# Building a minibinder around a tryptophan on a helix-turn-helix regulator

A tryptophan projects from a helix at the heart of this site, with a valine and a proline beside it and acidic side chains further along the same helix. The target is a helix-turn-helix transcriptional regulator from a Chloroflexota bacterium, possibly a single domain of it, and the binder is an 87-residue miniprotein. All structures and outcomes here are computed from predicted interfaces, and none is measured.

Target sequence: MKTGSSAPRVWLNPVAVWELLDRLDISQNQLARLAGISPGHLSLLMNGKRSPAPGVRRRLMKALGVDDFHVLFVMERPAAADWSAETTTTPKRKKGDTQGHSE

Starting binder: SLSEEERRFLRRLKKYLERMGGPSEEVKRDIERLEAILSKGRSEEVFEEAEREIDRMIDKYSDPPQRKRIMSHELIKELREIFEAAQ

In silico complex, binder last:
């Protein structure tokens, strides 16, 4: 098994956030305050310049009233989606995390 | 010519491009170009032309590849839903 050992990366979905901000009638700066992060930090997340850490992800979900991870976040697909290669280890010690279990 | 859903889509897209830092005059021209495409109808050829224009706009205003990919995917998916609902 030799496919990269890339761990999935998580990115904030800015379209979903903008829709929720509009629906909730709050600003991006208000969201930052509700989530306990600086406006600059949120800007980096919205611009795709930083991947949100797990704690930040939980705070954003709580602040926006979202309990479904996939509403707010997009995960990069593992290389296993190519079929021609197997996925290999991930970030730390994650083996067994194999290719998704699709279907 | 344009459905209410298409007009709403264009208004949202304009807002998003401005939020990404697009200068107002340039964004206005981009939106007008897409509006002209969508006014041609709802054929698959129109959808593909619109898709290419959306990709071009997002590439112009987005920096990292992952943001471009996410933005394009979400917007094109929404447009496809609009086209399918019209049929």
């Amino acid at each position: 098994m030799k496919t990269g050992s890339s761990a999935p990366r998580v990115w904030l979905n800015p379209v979903a956030v903008w829709e929720l901000l509009d629906r909730l009638d709050i600003s991006q700066n208000q969201l930052a305050r509700l989530a306990g992060i600086s406006p600059g930090h949120l800007s980096l997340l919205m611009n795709g310049k930083r991947s949100p850490a797990p704690g930040v992800r939980r705070r954003l979900m709580k602040a926006l009233g979202v309990d479904d991870f996939h509403v707010l976040f997009v995960m990069e697909r593992p290389a296993a989606a190519d079929w021609s290669a197997e996925t290999t280890t991930t970030p730390k010690r994650k083996k067994g995390d194999t290719q998704g279990h699709s279907e | 010519s344009l459905s209410e859903e298409e007009r709403r889509f264009l208004r949202r897209l304009k807002k998003y491009l401005e939020r990404m830092g697009g200068p107002s005059e340039e964004v206005k021209r981009d939106i007008e170009r897409l509006e002209a495409i969508l006014s041609k109808g709802r054929s698959e050829e129109v959808f593909e032309e619109a898709e290419r224009e959306i990709d071009r706009m997002i590439d112009k205003y987005s920096d990292p590849p992952q943001r471009k990919r996410i933005m394009s995917h979400e917007l094109i998916k929404e447009l496809r839903e609009i086209f399918e609902a019209a049929q």

That tryptophan is the target's Trp18. The binder's helix 1 lies against it and forms salt bridges with the target's Glu19 and Asp22. The binder's helix 4 covers target residues Trp11, Asn13, Pro14 and Val15, and reaches Asn47, Gly48 and Glu76. Each step makes one substitution in the binder and is compared with the incumbent, the best design up to that point.

## 1. Gln66Ile

Gln66, on binder helix 4, rests against the target's Trp11 and hydrogen bonds to the backbone of Gly48. With isoleucine there, computed binding goes up, and this design becomes the incumbent.

Ile66 gives up the hydrogen bond and touches the target's Trp11 and Glu76, while the binder's Ile70 loses contact with Trp11. A branched hydrocarbon is a plausible partner for an indole ring, though that may not be the whole explanation.

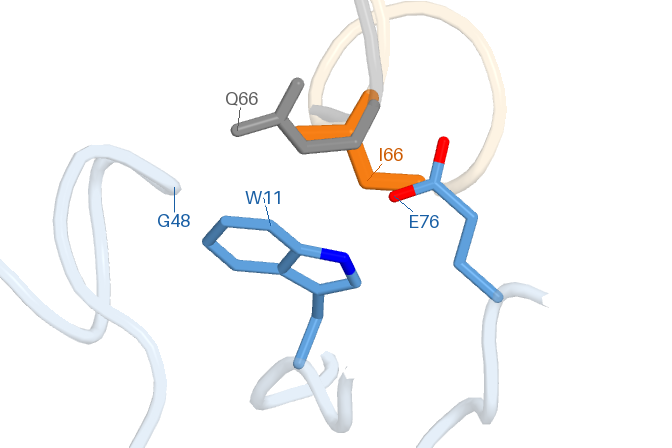
Gln66Ile beside target Trp11, Gly48 and Glu76, with the old side chain gray, the new one orange and the target's residues blue. Only one of the repeated predictions is pictured each time, with dashes for its possible hydrogen bonds; the text follows the consensus of the predictions, so the two can differ.

## 2. Glu74Lys

The binder's Glu74, also on helix 4, hydrogen bonds to the target's Asn13 and lies against both Asn13 and Val15. The lysine variant is a poorer predicted binder, so Glu74 stays.

Lys74 still touches Asn13, but the hydrogen bond and the Val15 contact are gone. A carboxylate can accept a hydrogen bond from asparagine, whereas lysine can only donate, which probably accounts for the loss.

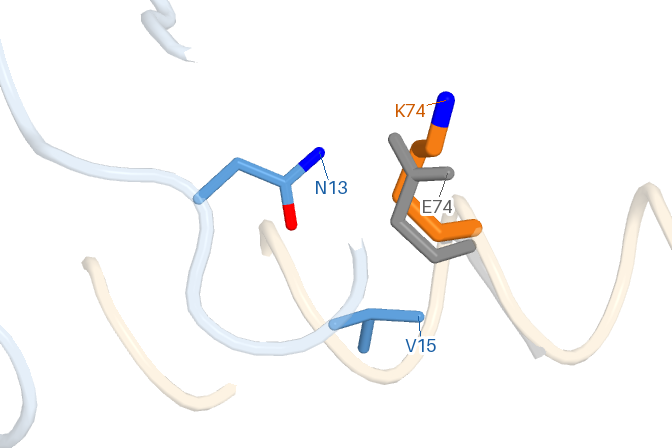
Glu74Lys with target Asn13 and Val15.

## 3. Ile66Arg

The incumbent's Ile66 sits against the target's Trp11 and Glu76. Arginine leaves computed binding about where it was, and isoleucine is retained.

Arg66 touches Trp11, hydrogen bonds to the Gly48 backbone and forms a salt bridge with Glu76. Some nonpolar contacts appear elsewhere too, but the binder's Arg67 loses its hydrogen bond to the target's Met46 backbone, and Ile70 leaves Asn13. The gains and losses seem to cancel.

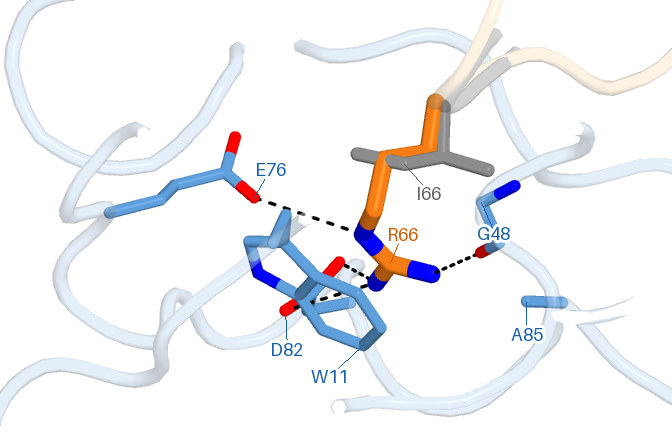
Ile66Arg, with the old binder laid onto the new pose, near target Trp11, Gly48 and Glu76.

## 4. Tyr16Phe

Tyr16, on binder helix 1, leans on the target's Val15 and Trp18. Phenylalanine, which lacks only the hydroxyl, is computed to be strongly unfavorable and is dropped.

The prediction no longer places the binder with any confidence, so there are no new contacts to interpret. The hydroxyl has no evident hydrogen bond to the target, and the contacts do not explain so large an effect.

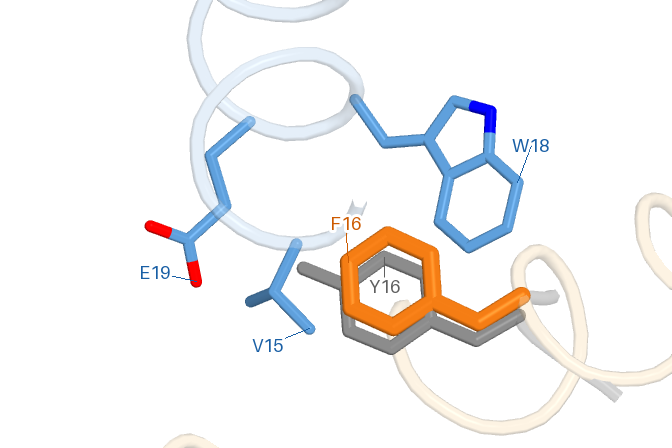
Tyr16Phe with target Val15, Trp18 and Glu19.

## 5. Glu78Lys

On binder helix 4, Glu78 holds its negative charge close to the target's Glu19. The lysine variant outperforms the incumbent in silico and replaces it.

Lys78 forms a salt bridge with Glu19. The likely benefit is that a repulsion between two carboxylates has given way to an attraction.

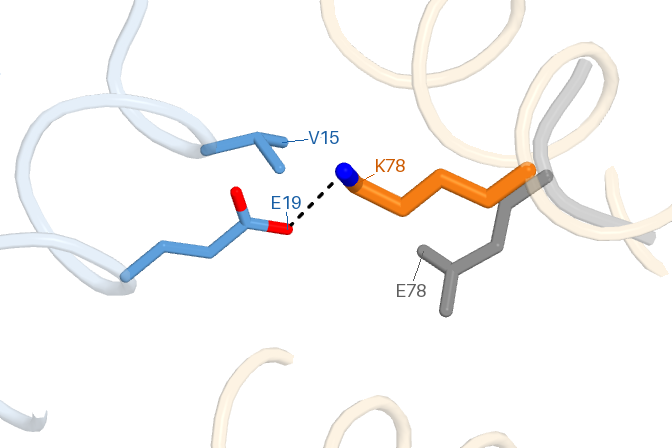
Glu78Lys with target Val15 and Glu19.

## 6. Arg67Gln

Arg67, on binder helix 4, lies along the target's Asn47 and hydrogen bonds both to that residue and to the Met46 backbone. Computed binding goes down with glutamine, and the arginine remains.

Gln67 keeps the backbone bond and still touches Asn47, but no longer hydrogen bonds to it. Arginine's long reach and multiple donors probably let it serve both partners at once.

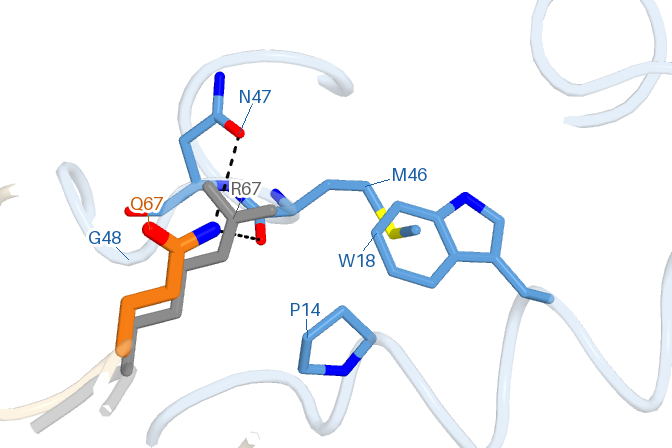
Arg67Gln with target Met46, Asn47 and nearby residues.

## 7. Lys78Leu

The binder's Lys78 is paired with the target's Glu19 in a salt bridge. Leucine at this position underperforms in silico and is not kept.

Leu78 touches Glu19 but offers it neither charge nor a hydrogen bond. Putting hydrocarbon against a carboxylate is presumably a poor exchange for an ion pair.

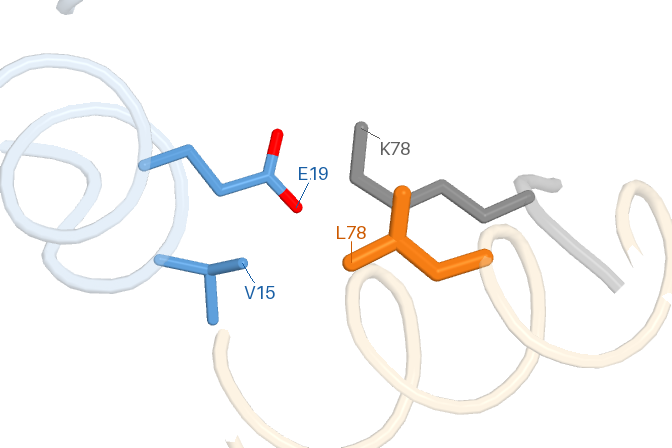
Lys78Leu with target Val15 and Glu19.

## 8. Arg67Asn

The binder's Arg67 again starts out hydrogen bonded to the target's Asn47 and Met46 backbone. Asparagine makes a far poorer predicted binder, leaving the incumbent in place.

Asn67 touches Asn47 and Gly48 but makes neither hydrogen bond. The effects spread: the binder's Met71 comes off the target's Val15 and Trp18, and Arg19 loses its salt bridge to Asp22, which the binder's Arg12 picks up. Taken with the glutamine result, this suggests that shortening the side chain progressively loosens an anchor for the whole pose.

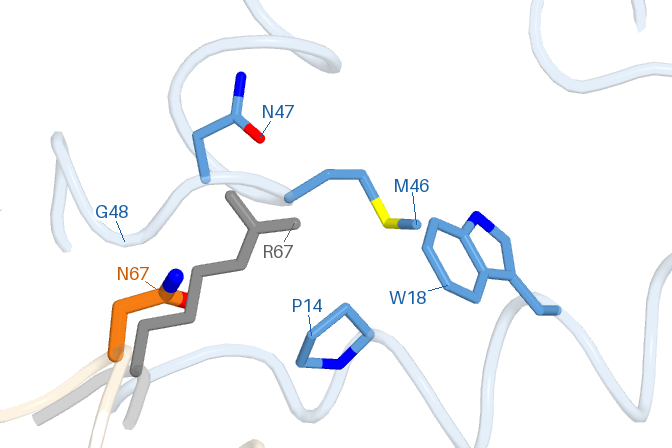
Arg67Asn with target Pro14, Trp18, Met46, Asn47 and Gly48.

## 9. Lys78Asn

Asparagine now replaces the binder's Lys78, the salt-bridge partner of the target's Glu19. Computed binding is essentially unchanged, and lysine carries forward.

Asn78 hydrogen bonds to Glu19. A positive charge therefore seems optional: lysine and asparagine can both donate to the carboxylate, while glutamate and leucine cannot.

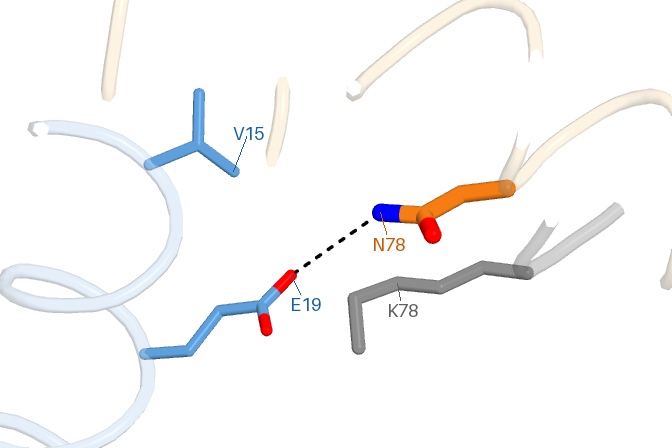
Lys78Asn with target Val15 and Glu19.

## 10. Asp63Val

Asp63, in the binder loop before helix 4, only grazes the target's Lys49. The valine substitution is computed to be unfavorable and is set aside.

Val63 finds no lasting partner on the target, although the binder's Arg67 gains a contact with Met46. A β-branched side chain may fit this loop awkwardly, but the contacts give no clear reason.

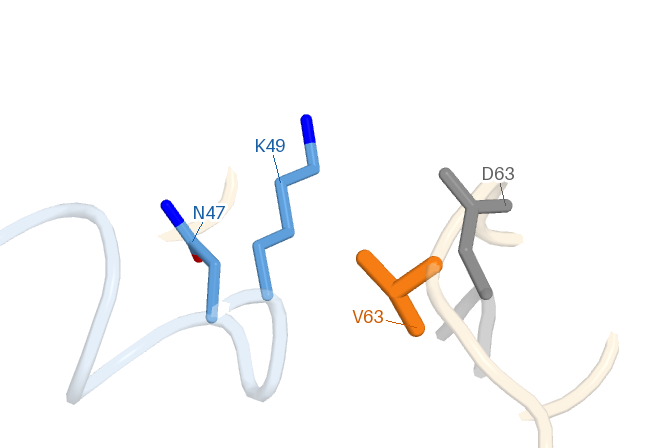
Asp63Val with target Asn47 and Lys49.

## 11. Lys15Pro

Lys15, on binder helix 1, forms a salt bridge with the target's Asp22. With proline, computed binding goes down sharply, so the lysine stays.

Pro15 makes no consistent contact with the target. Proline also lacks the backbone NH that a helix needs, so it may distort the segment facing Trp18. This step cannot separate that effect from the loss of the salt bridge.

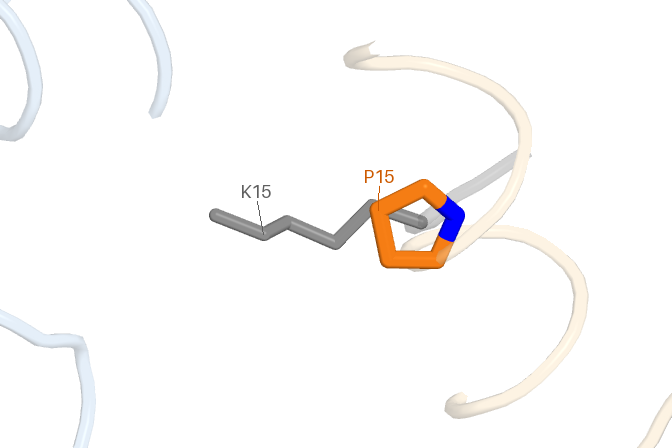
Lys15Pro, with the old binder laid onto the new pose and no target residue close enough to be drawn.

## 12. Tyr16His

In the current incumbent, the binder's Tyr16 rests against the target's Trp18. The histidine variant underperforms in silico, and tyrosine is retained.

His16 still touches Trp18, perhaps less effectively with its smaller ring. Ring size cannot explain why phenylalanine fared worse still, however, so the preference for tyrosine is clearer than its cause.

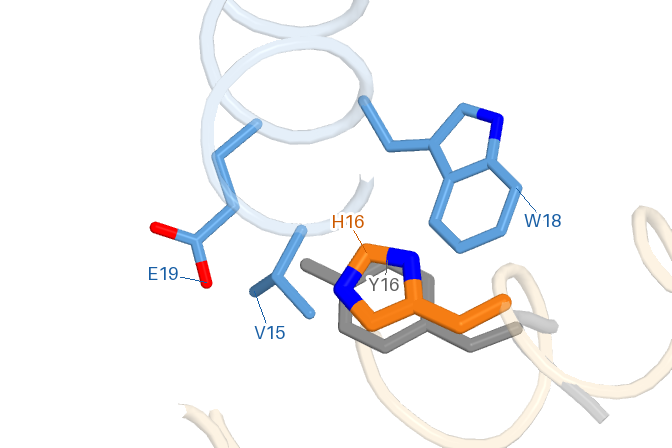
Tyr16His with target Val15, Trp18 and Glu19.

## 13. Pro64Thr

Pro64, in the binder loop before helix 4, sits against the target's Gly48. Threonine gives a better predicted binder, which takes over as the incumbent.

Thr64 keeps the Gly48 contact and adds a hydrogen bond to the backbone of the target's Asn47. Unlike proline, threonine has a hydroxyl and a backbone NH available, and the added bond is the likely source of the gain.

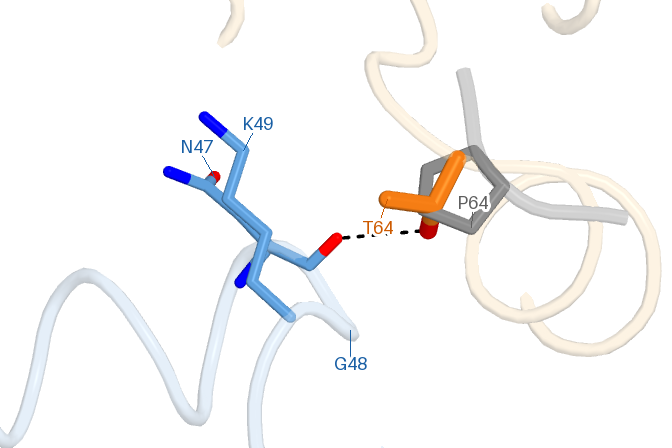
Pro64Thr with target Asn47, Gly48 and Lys49.

## 14. Arg19Lys

Arg19, on binder helix 1, lies against the target's Trp18 and forms a salt bridge with Asp22. Lysine is computed to be unfavorable and is not adopted.

Lys19 still touches Trp18, but the salt bridge disappears, as does the contact between the binder's Met20 and Trp18. Since the charge is unchanged, arginine's extra length and flat guanidinium probably matter for engaging the ring and the carboxylate together.

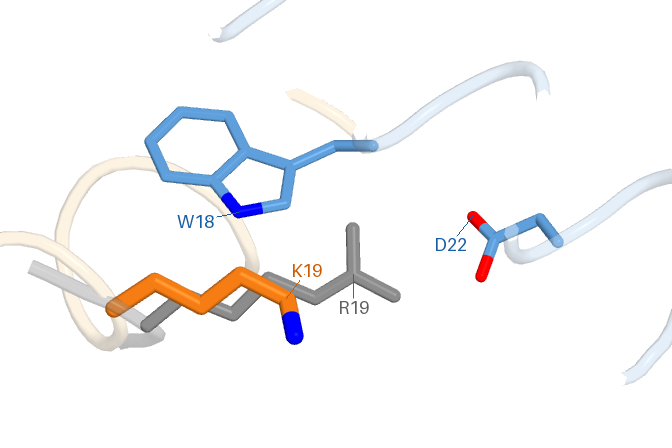
Arg19Lys with target Trp18 and Asp22.

## 15. Ile66Gln

This substitution restores the starting residue at binder position 66, where isoleucine now touches the target's Trp11, Gly48 and Glu76. The variant performs about the same in silico, and Ile66 stays.

Gln66 touches only Trp11, without its original hydrogen bond to Gly48. Isoleucine's advantage in step 1 thus does not recur with Thr64 and Lys78 present. It may depend on context, and the contacts do not settle why. All three residues tried here maintain contact with Trp11.

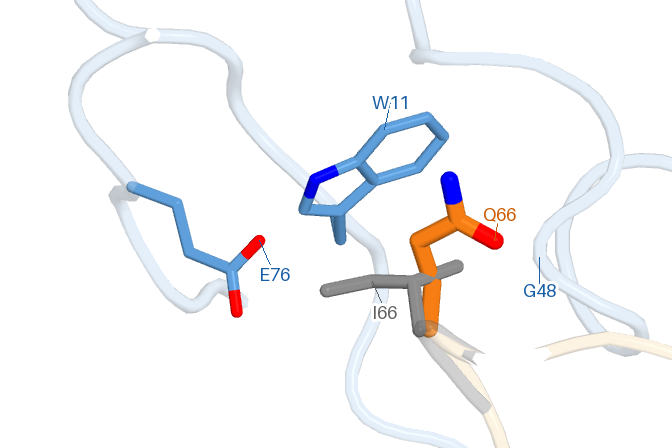
Ile66Gln with target Trp11, Gly48 and Glu76.

## 16. Asp63Ala

In the incumbent carrying Thr64, the binder's Asp63 forms a salt bridge with the target's Lys49. Computed binding goes up with alanine, and the substitution is kept.

Ala63 gives up the salt bridge and settles against the target's Asn47. An exposed ion pair may be worth little, and a small side chain may let the loop fit more snugly. That would agree with the bulkier valine's poorer showing, although valine was tried while position 64 was still proline.

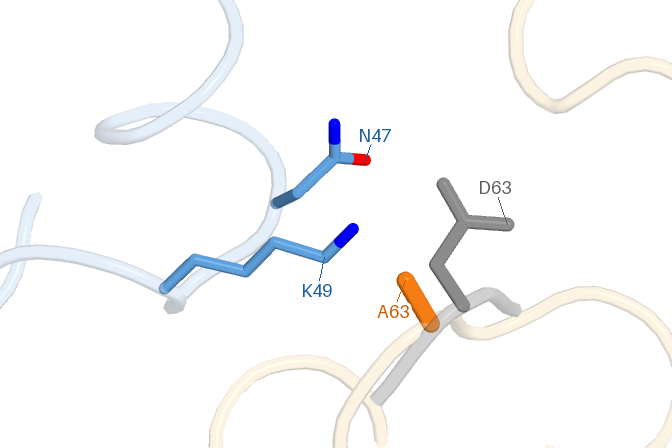
Asp63Ala with target Asn47 and Lys49.

## The final design and what the target wants

The best design overall carries Asp63Ala + Pro64Thr + Gln66Ile + Glu78Lys. It is a far better predicted binder than the start, and its interface is modelled with confidence.

Final binder: SLSEEERRFLRRLKKYLERMGGPSEEVKRDIERLEAILSKGRSEEVFEEAEREIDRMIDKYSATPIRKRIMSHELIKKLREIFEAAQ

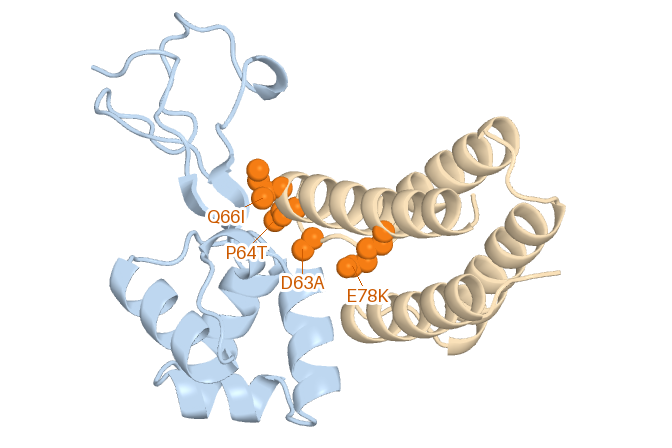
The whole final complex, with the target pale blue, the binder pale orange and the side chains that differ from the start as orange spheres.

Around the target's Trp18 and Asp22, the predictions favor an intact binder helix 1, with tyrosine at 16, arginine at 19 and Lys15 rather than proline. Along helix 4 they favor a long hydrogen-bond donor, Arg67, for the target's Met46 and Asn47, and an acceptor, Glu74, for Asn13. Position 78 does best with a donor such as lysine or asparagine facing the target's Glu19. In the binder loop, the favored pairing is a small residue at 63 with threonine at 64 bonding to the target's Asn47 backbone.

Position 66, beside the target's Trp11, is comparatively tolerant. The binder's Met20, Ile70, Met71 and Leu75 cover the target's nonpolar patch, and Arg69 pairs with Glu76, though none of these was varied.

The predictions argue against an acidic or purely hydrophobic side chain at 78, shorter residues at 67, lysine at 74 and valine at 63. They also disfavor seemingly conservative swaps next to the target's Trp18, namely phenylalanine or histidine at 16 and lysine at 19.